The site on CheX, a chemotaxis protein from Timonella senegalensis, posed a mixed chemical problem. Its methionines, leucines and alanines offered a greasy surface, but beside them lay acidic side chains, which are costly to bury without polar partners. The effects described here come from structure prediction, with structures and outcomes alike computed, and may not reflect real binding.

The target sequence: MNTLNIEVSKDQILGIVQEVFAAMLDMGETLIFEATKPTDPVDSLHAWVDMKLSLAEGPLTARAILCTSEETAQTITRTLLMTGEDEDVSFADLADAFGEIANMVGGNVKSLVQAPSELSMPVVSKEKDMSHEWLFLQDLHLVWRSQPLSVSLWVQPTTN

The starting 64-residue minibinder: GRRQALHTAASIYMTYMGDPAAMRPLFDEVVEQLSSPDPEQRELAELVYARLGYVFEVKEAERR

The binder's first helix crossed both kinds of surface, while its third lay near target A23, M27 and M82. All substitutions below are in the binder.

## Step 1: R3N, M17T, P37D

Binder R3 formed a salt bridge with target D93, M17 lay against target E19 and N108, and loop residue P37 had no lasting contact. Together, the substitutions were predicted to be beneficial and were kept. N3 hydrogen-bonded to target D93 and D96, and T17 to target N108, while D37 stayed clear. Short polar groups may have suited these polar edges, though no single change could be credited.

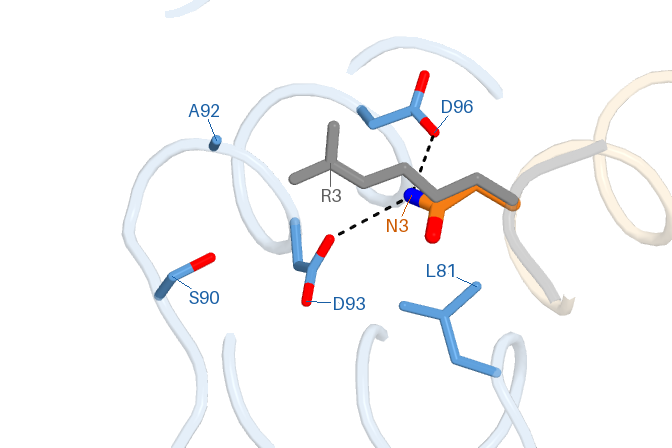
R3N near target L81, D93 and D96, with the old side chain gray, the new one orange and target residues blue. Here and below, any dashes link polar atoms that lie close in one sampled model; the discussion ignores those that don't recur across predictions.

## Step 2: R2Y, T17S, L52I

Binder R2 rested on target L81, T17 on N108, and L52 grazed M24. The variant was inferior to the parent sequence by the score. Y2 reached target L81 and M82, S17 kept the hydrogen bond but lost threonine's packing, and I52 disengaged. Losing arginine's charge or those small contacts may have been the cost.

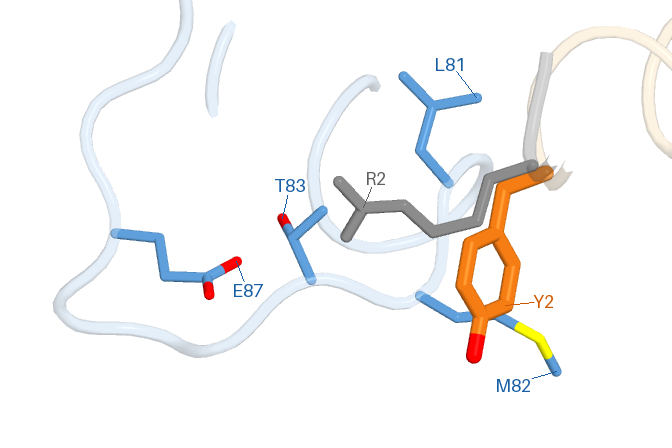
R2Y near target L81, M82, T83 and E87.

## Step 3: Y13V, A50G, R51I

Binder Y13 covered target V20, A23 and M104, while A50 and R51 met target M82. The set was predicted to be strongly deleterious, and no reliable complex emerged. Valine probably could not fill the ring's space, and glycine may have loosened the third helix.

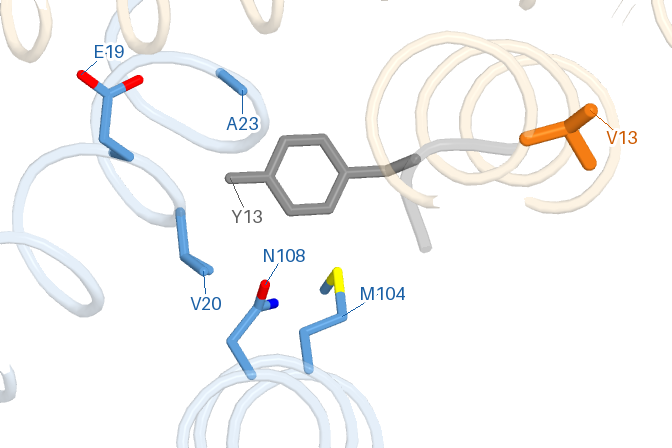
Y13V laid onto the earlier pose, near target V20, A23 and M104.

## Step 4: A9F, L52Y, Y54F

Binder A9 and L52 both brushed target M24, and Y54 lay over target M27 and G28. By the score, this variant was far inferior. Its placement was uncertain, but two new rings near one methionine may have crowded the interface.

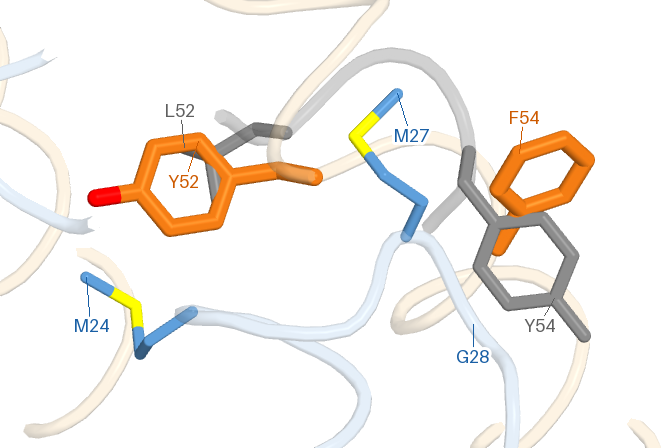
Y54F and L52Y near target M24, M27 and G28.

## Step 5: H7R, E29K

Binder H7 only skimmed target E100, and E29, in the second helix, had no regular partner. The pair was predicted to be neutral and was not retained. R7 merely brushed target D96 and E100, and K29 stayed away, so the added positive charge apparently found little to do.

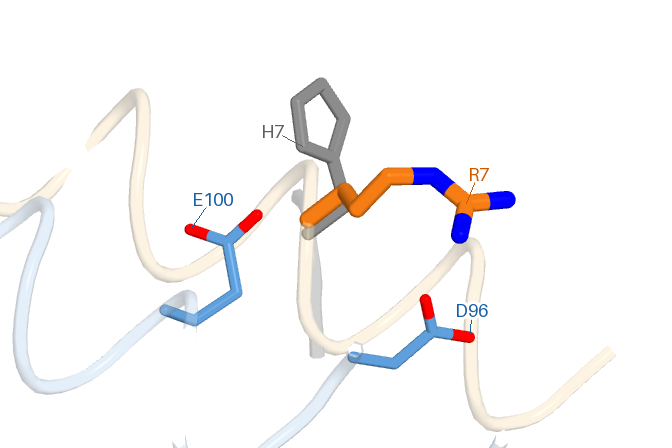
H7R near target D96 and E100.

## Step 6: R51E, Y54K

Binder R51 leaned on target M82, and Y54 on M27 and G28. A strongly deleterious effect was predicted, with no dependable docking. A carboxylate beside methionine and a lysine replacing a flat ring both plausibly mismatched this nonpolar patch.

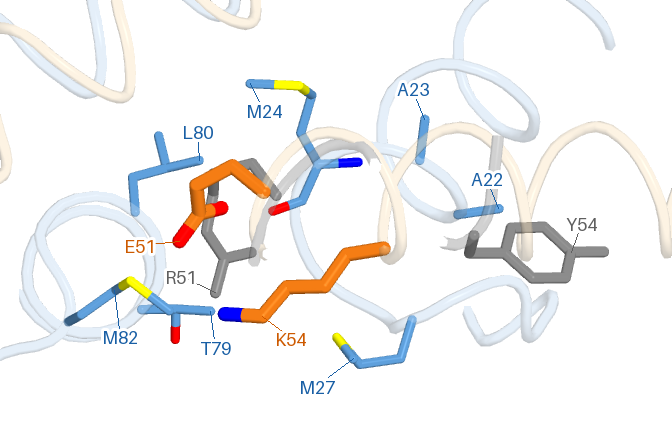
R51E and Y54K laid onto the earlier pose, near target M24, M27 and M82.

## Step 7: Y13L, Y54K

Here two binder tyrosines were replaced, Y13 from target V20, A23 and M104, and Y54 from M27 and G28. The result was far inferior by the score and could not be placed with confidence. Broad aromatic coverage seemed to matter at one or both positions.

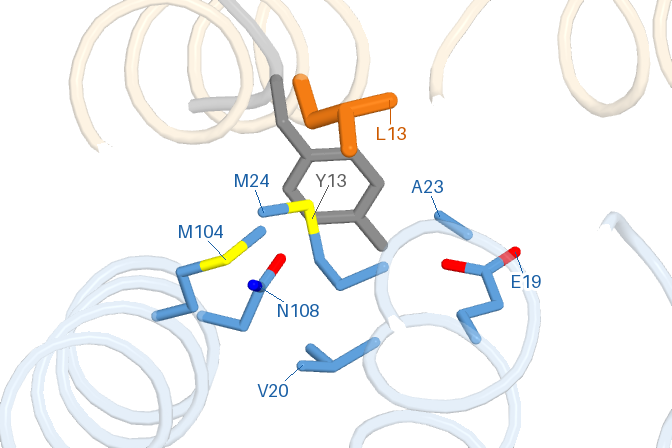
Y13L near target V20, A23 and M104.

## Step 8: F27W, R51I, V55F

Binder F27 made no sustained contact, R51 touched target M82, and V55 touched target A23. The combination was predicted to be strongly beneficial and became the parent sequence. I51 bridged target M24 and M82, F55 spread across E19, A23 and G28, and W27 remained off the interface. Binder Y13, M14 and L47 also gained packing, on target E19, N108 and M82 respectively.

The likely explanation was fuller nonpolar coverage, since small target residues such as alanine and glycine leave room for a ring. Isoleucine at 51 was evidently tolerable, which shifted suspicion in step 3 toward its companions.

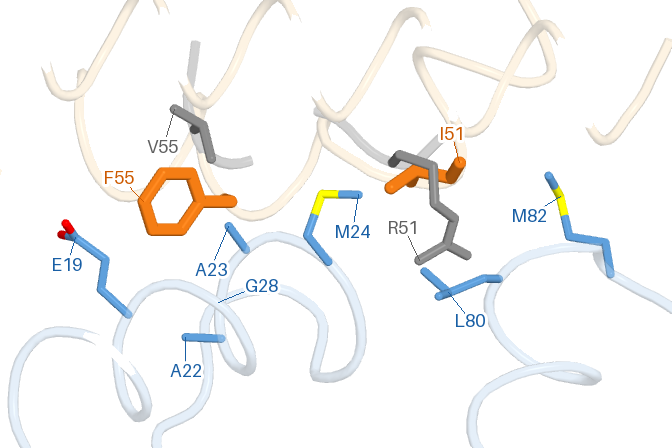
R51I and V55F near target E19, A23, M24, G28 and M82.

## Step 9: N3R, T17P, F55V

Binder N3 hydrogen-bonded to target D93 and D96, T17 to N108, and F55 covered E19, A23 and G28. These changes were predicted to be highly deleterious, leaving no trustworthy arrangement. Proline lacks threonine's hydroxyl and can distort a helix, while valine probably gave up much of the ring's coverage.

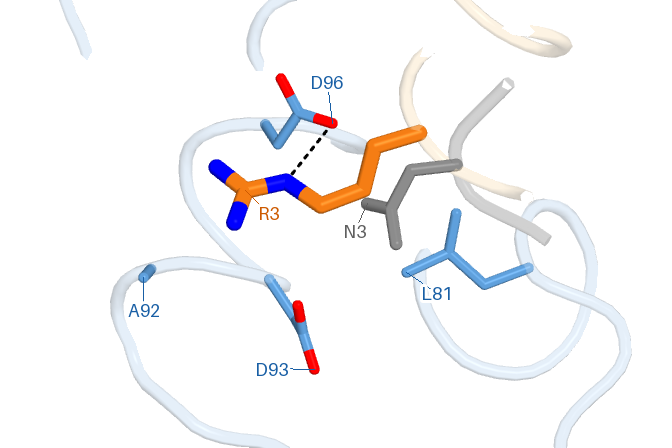
N3R near target L81, D93 and D96.

## Step 10: R2Y, A10K, Y13F

Binder R2 met target L81, and A10 sat against E100 and M104. Y13, besides its packing, now hydrogen-bonded to target E19. The score placed this variant far below the parent sequence, and its docking was unresolved. Lysine may have been too long for alanine's niche, and phenylalanine could not supply the hydrogen bond.

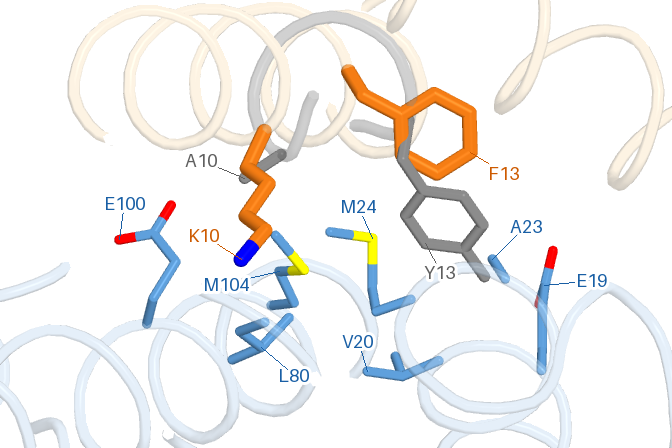
Y13F and A10K near target E19, V20, A23, E100 and M104.

## Step 11: G1M, L6F

The binder's terminal G1 had no stable contact, whereas L6 nestled among target L80, L81, A97 and E100. The pair was predicted to be strongly deleterious. Without a credible complex, the contacts could not show which change was responsible.

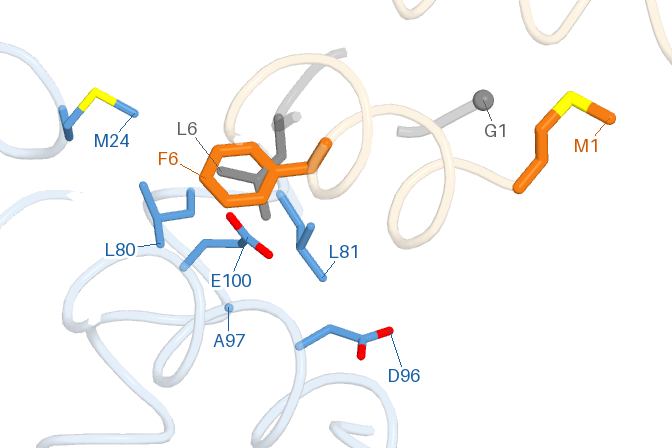
L6F and G1M, with target L80, L81, A97 and E100.

## Step 12: N3R, I51M, F55V

Binder N3 engaged target D93 and D96, I51 spanned M24 and M82, and F55 lay across E19, A23 and G28. This variant was far inferior by the score. R3 formed salt bridges with both target aspartates, but M51 kept only M82 and V55 scarcely reached A23. Elsewhere contacts shifted, and binder H7 lost its hydrogen bond to target D96. The salt bridges apparently did not compensate for thinner packing by the third helix.

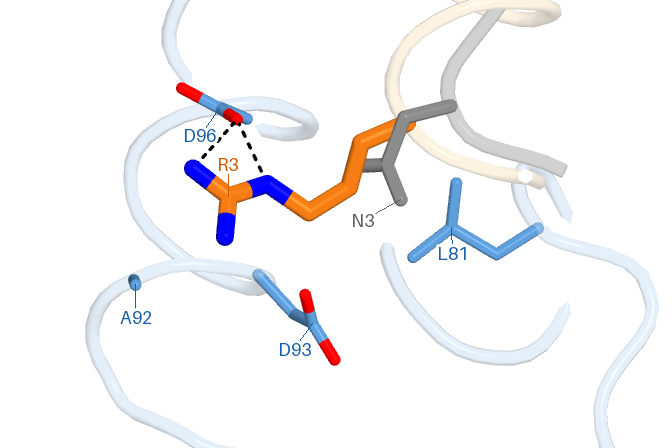
N3R near target L81, A92, D93 and D96.

## Step 13: R2W, M14Y, Y16W

Binder R2 touched target L81, M14 lay along M104, G107 and N108, and Y16 grazed E19. The prediction was strongly deleterious, with no convincing binding mode. Rigid rings may have fitted poorly, especially where flexible methionine had followed the target helix.

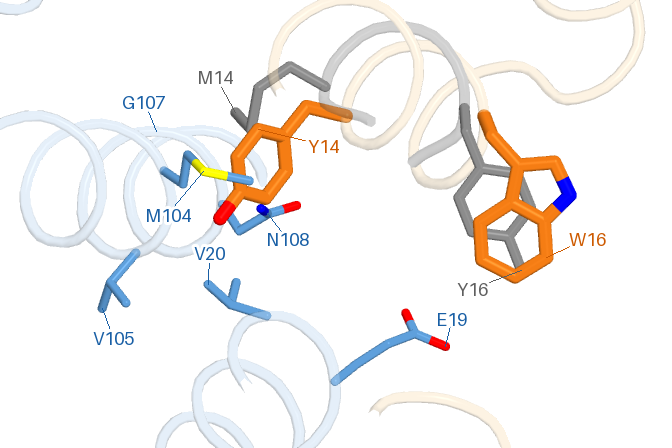
M14Y and Y16W laid onto the earlier pose, near target E19, M104, G107 and N108.

## Step 14: Y16R, F55W, K59R

All three binder residues met target E19: Y16 lightly, K59 through a salt bridge, and F55 while also covering A23 and G28. By the score, the replacements were far inferior, and the complex was poorly defined. Tryptophan may have overfilled the space, though the arginines could also have contributed.

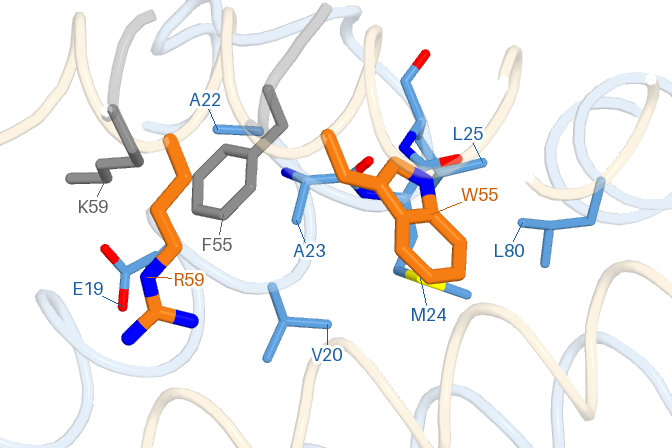
F55W and K59R laid onto the earlier pose, near target E19, A22 and A23.

## Step 15: Q4E, L6F

Binder Q4 had no persistent partner, and L6 sat among target L80, L81, A97 and E100. This pairing was predicted to be highly deleterious and gave no secure placement. Extra negative charge near an acidic surface might have hurt, but the change shared with step 11 was also suspect.

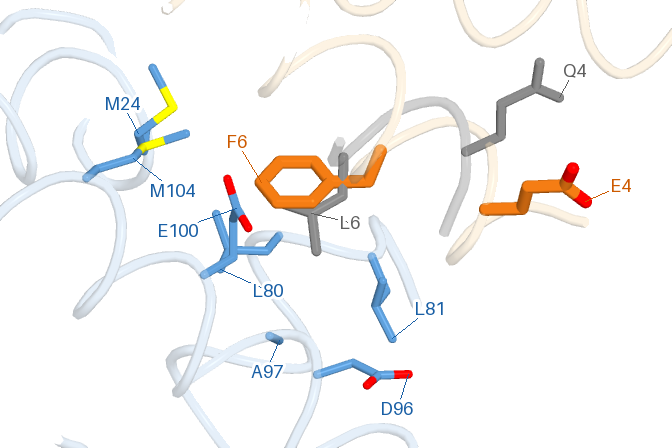
L6F and Q4E, with target L80, L81, D96, A97 and E100.

## Step 16: L6F, L34R

Binder L6 occupied the same pocket by target L80 and L81, while L34, in the second helix, lay off the interface. The variant was superior by the score, and both substitutions were kept. F6 retained leucine's partners and added target D96, while R34 made no lasting contact. Binder R2 gained a hydrogen bond to the backbone of target L81, and A9 packed against target M24.

The ring could therefore fit, but the contacts did not explain why it fared so differently in steps 11 and 15. Its effect could not be separated from its companions'.

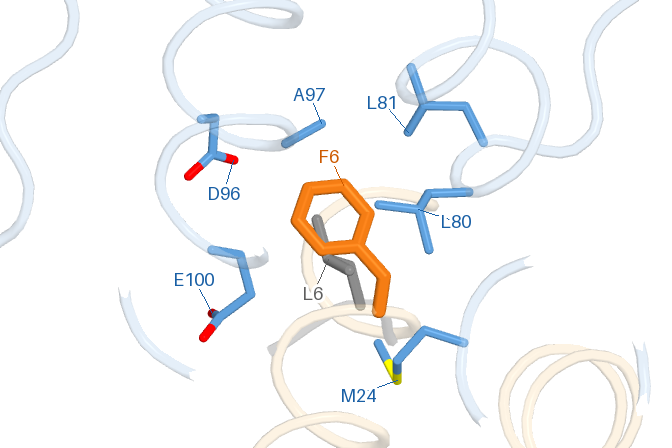
L6F near target L80, L81, D96, A97 and E100.

## The resulting design

The best design carried R3N, L6F, M17T, F27W, L34R, P37D, R51I and V55F. It was far superior to the start by the score, with a confidently predicted interface.

Its sequence: GRNQAFHTAASIYMTYTGDPAAMRPLWDEVVEQRSSDDPEQRELAELVYAILGYFFEVKEAERR

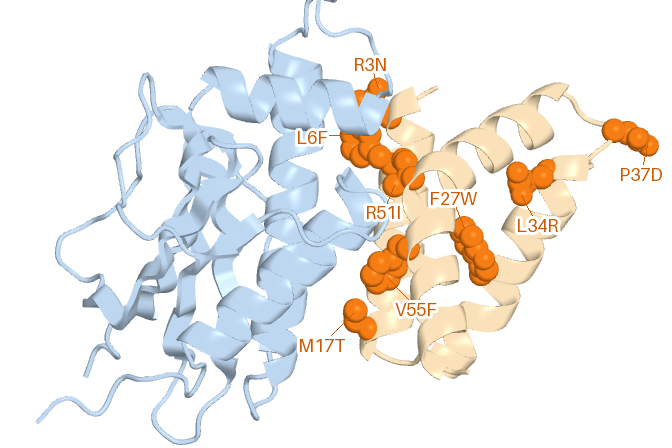
The whole final complex, with the target pale blue, the binder pale orange and side chains that differ from the start as orange spheres.

## What the target wanted

The predictions favored a nonpolar core from two binder helices. On the first, leucine or, depending on context, phenylalanine at 6 met target L80 and L81. Small A9 and A10 allowed close approach, Y13 covered target V20, A23 and M104 while hydrogen-bonding to E19, and M14 followed target M104 to N108. On the third, I51 joined target M24 and M82, with aromatic Y54 over target M27 and F55 over A23 and G28.

At the rim, they favored polar partners: binder R2 for the backbone of target L81 and M82, N3 and H7 for the acidic patch of D93, D96 and E100, T17 for N108, and K59 for E19.

They disfavored variants that shrank the rings at 13 or 55, put bulk at 9, 10 or 14, or placed glutamate at 51, lysine at 54, tryptophan at 55 or proline at 17. Because substitutions always came in groups, these remained inferences about individual positions.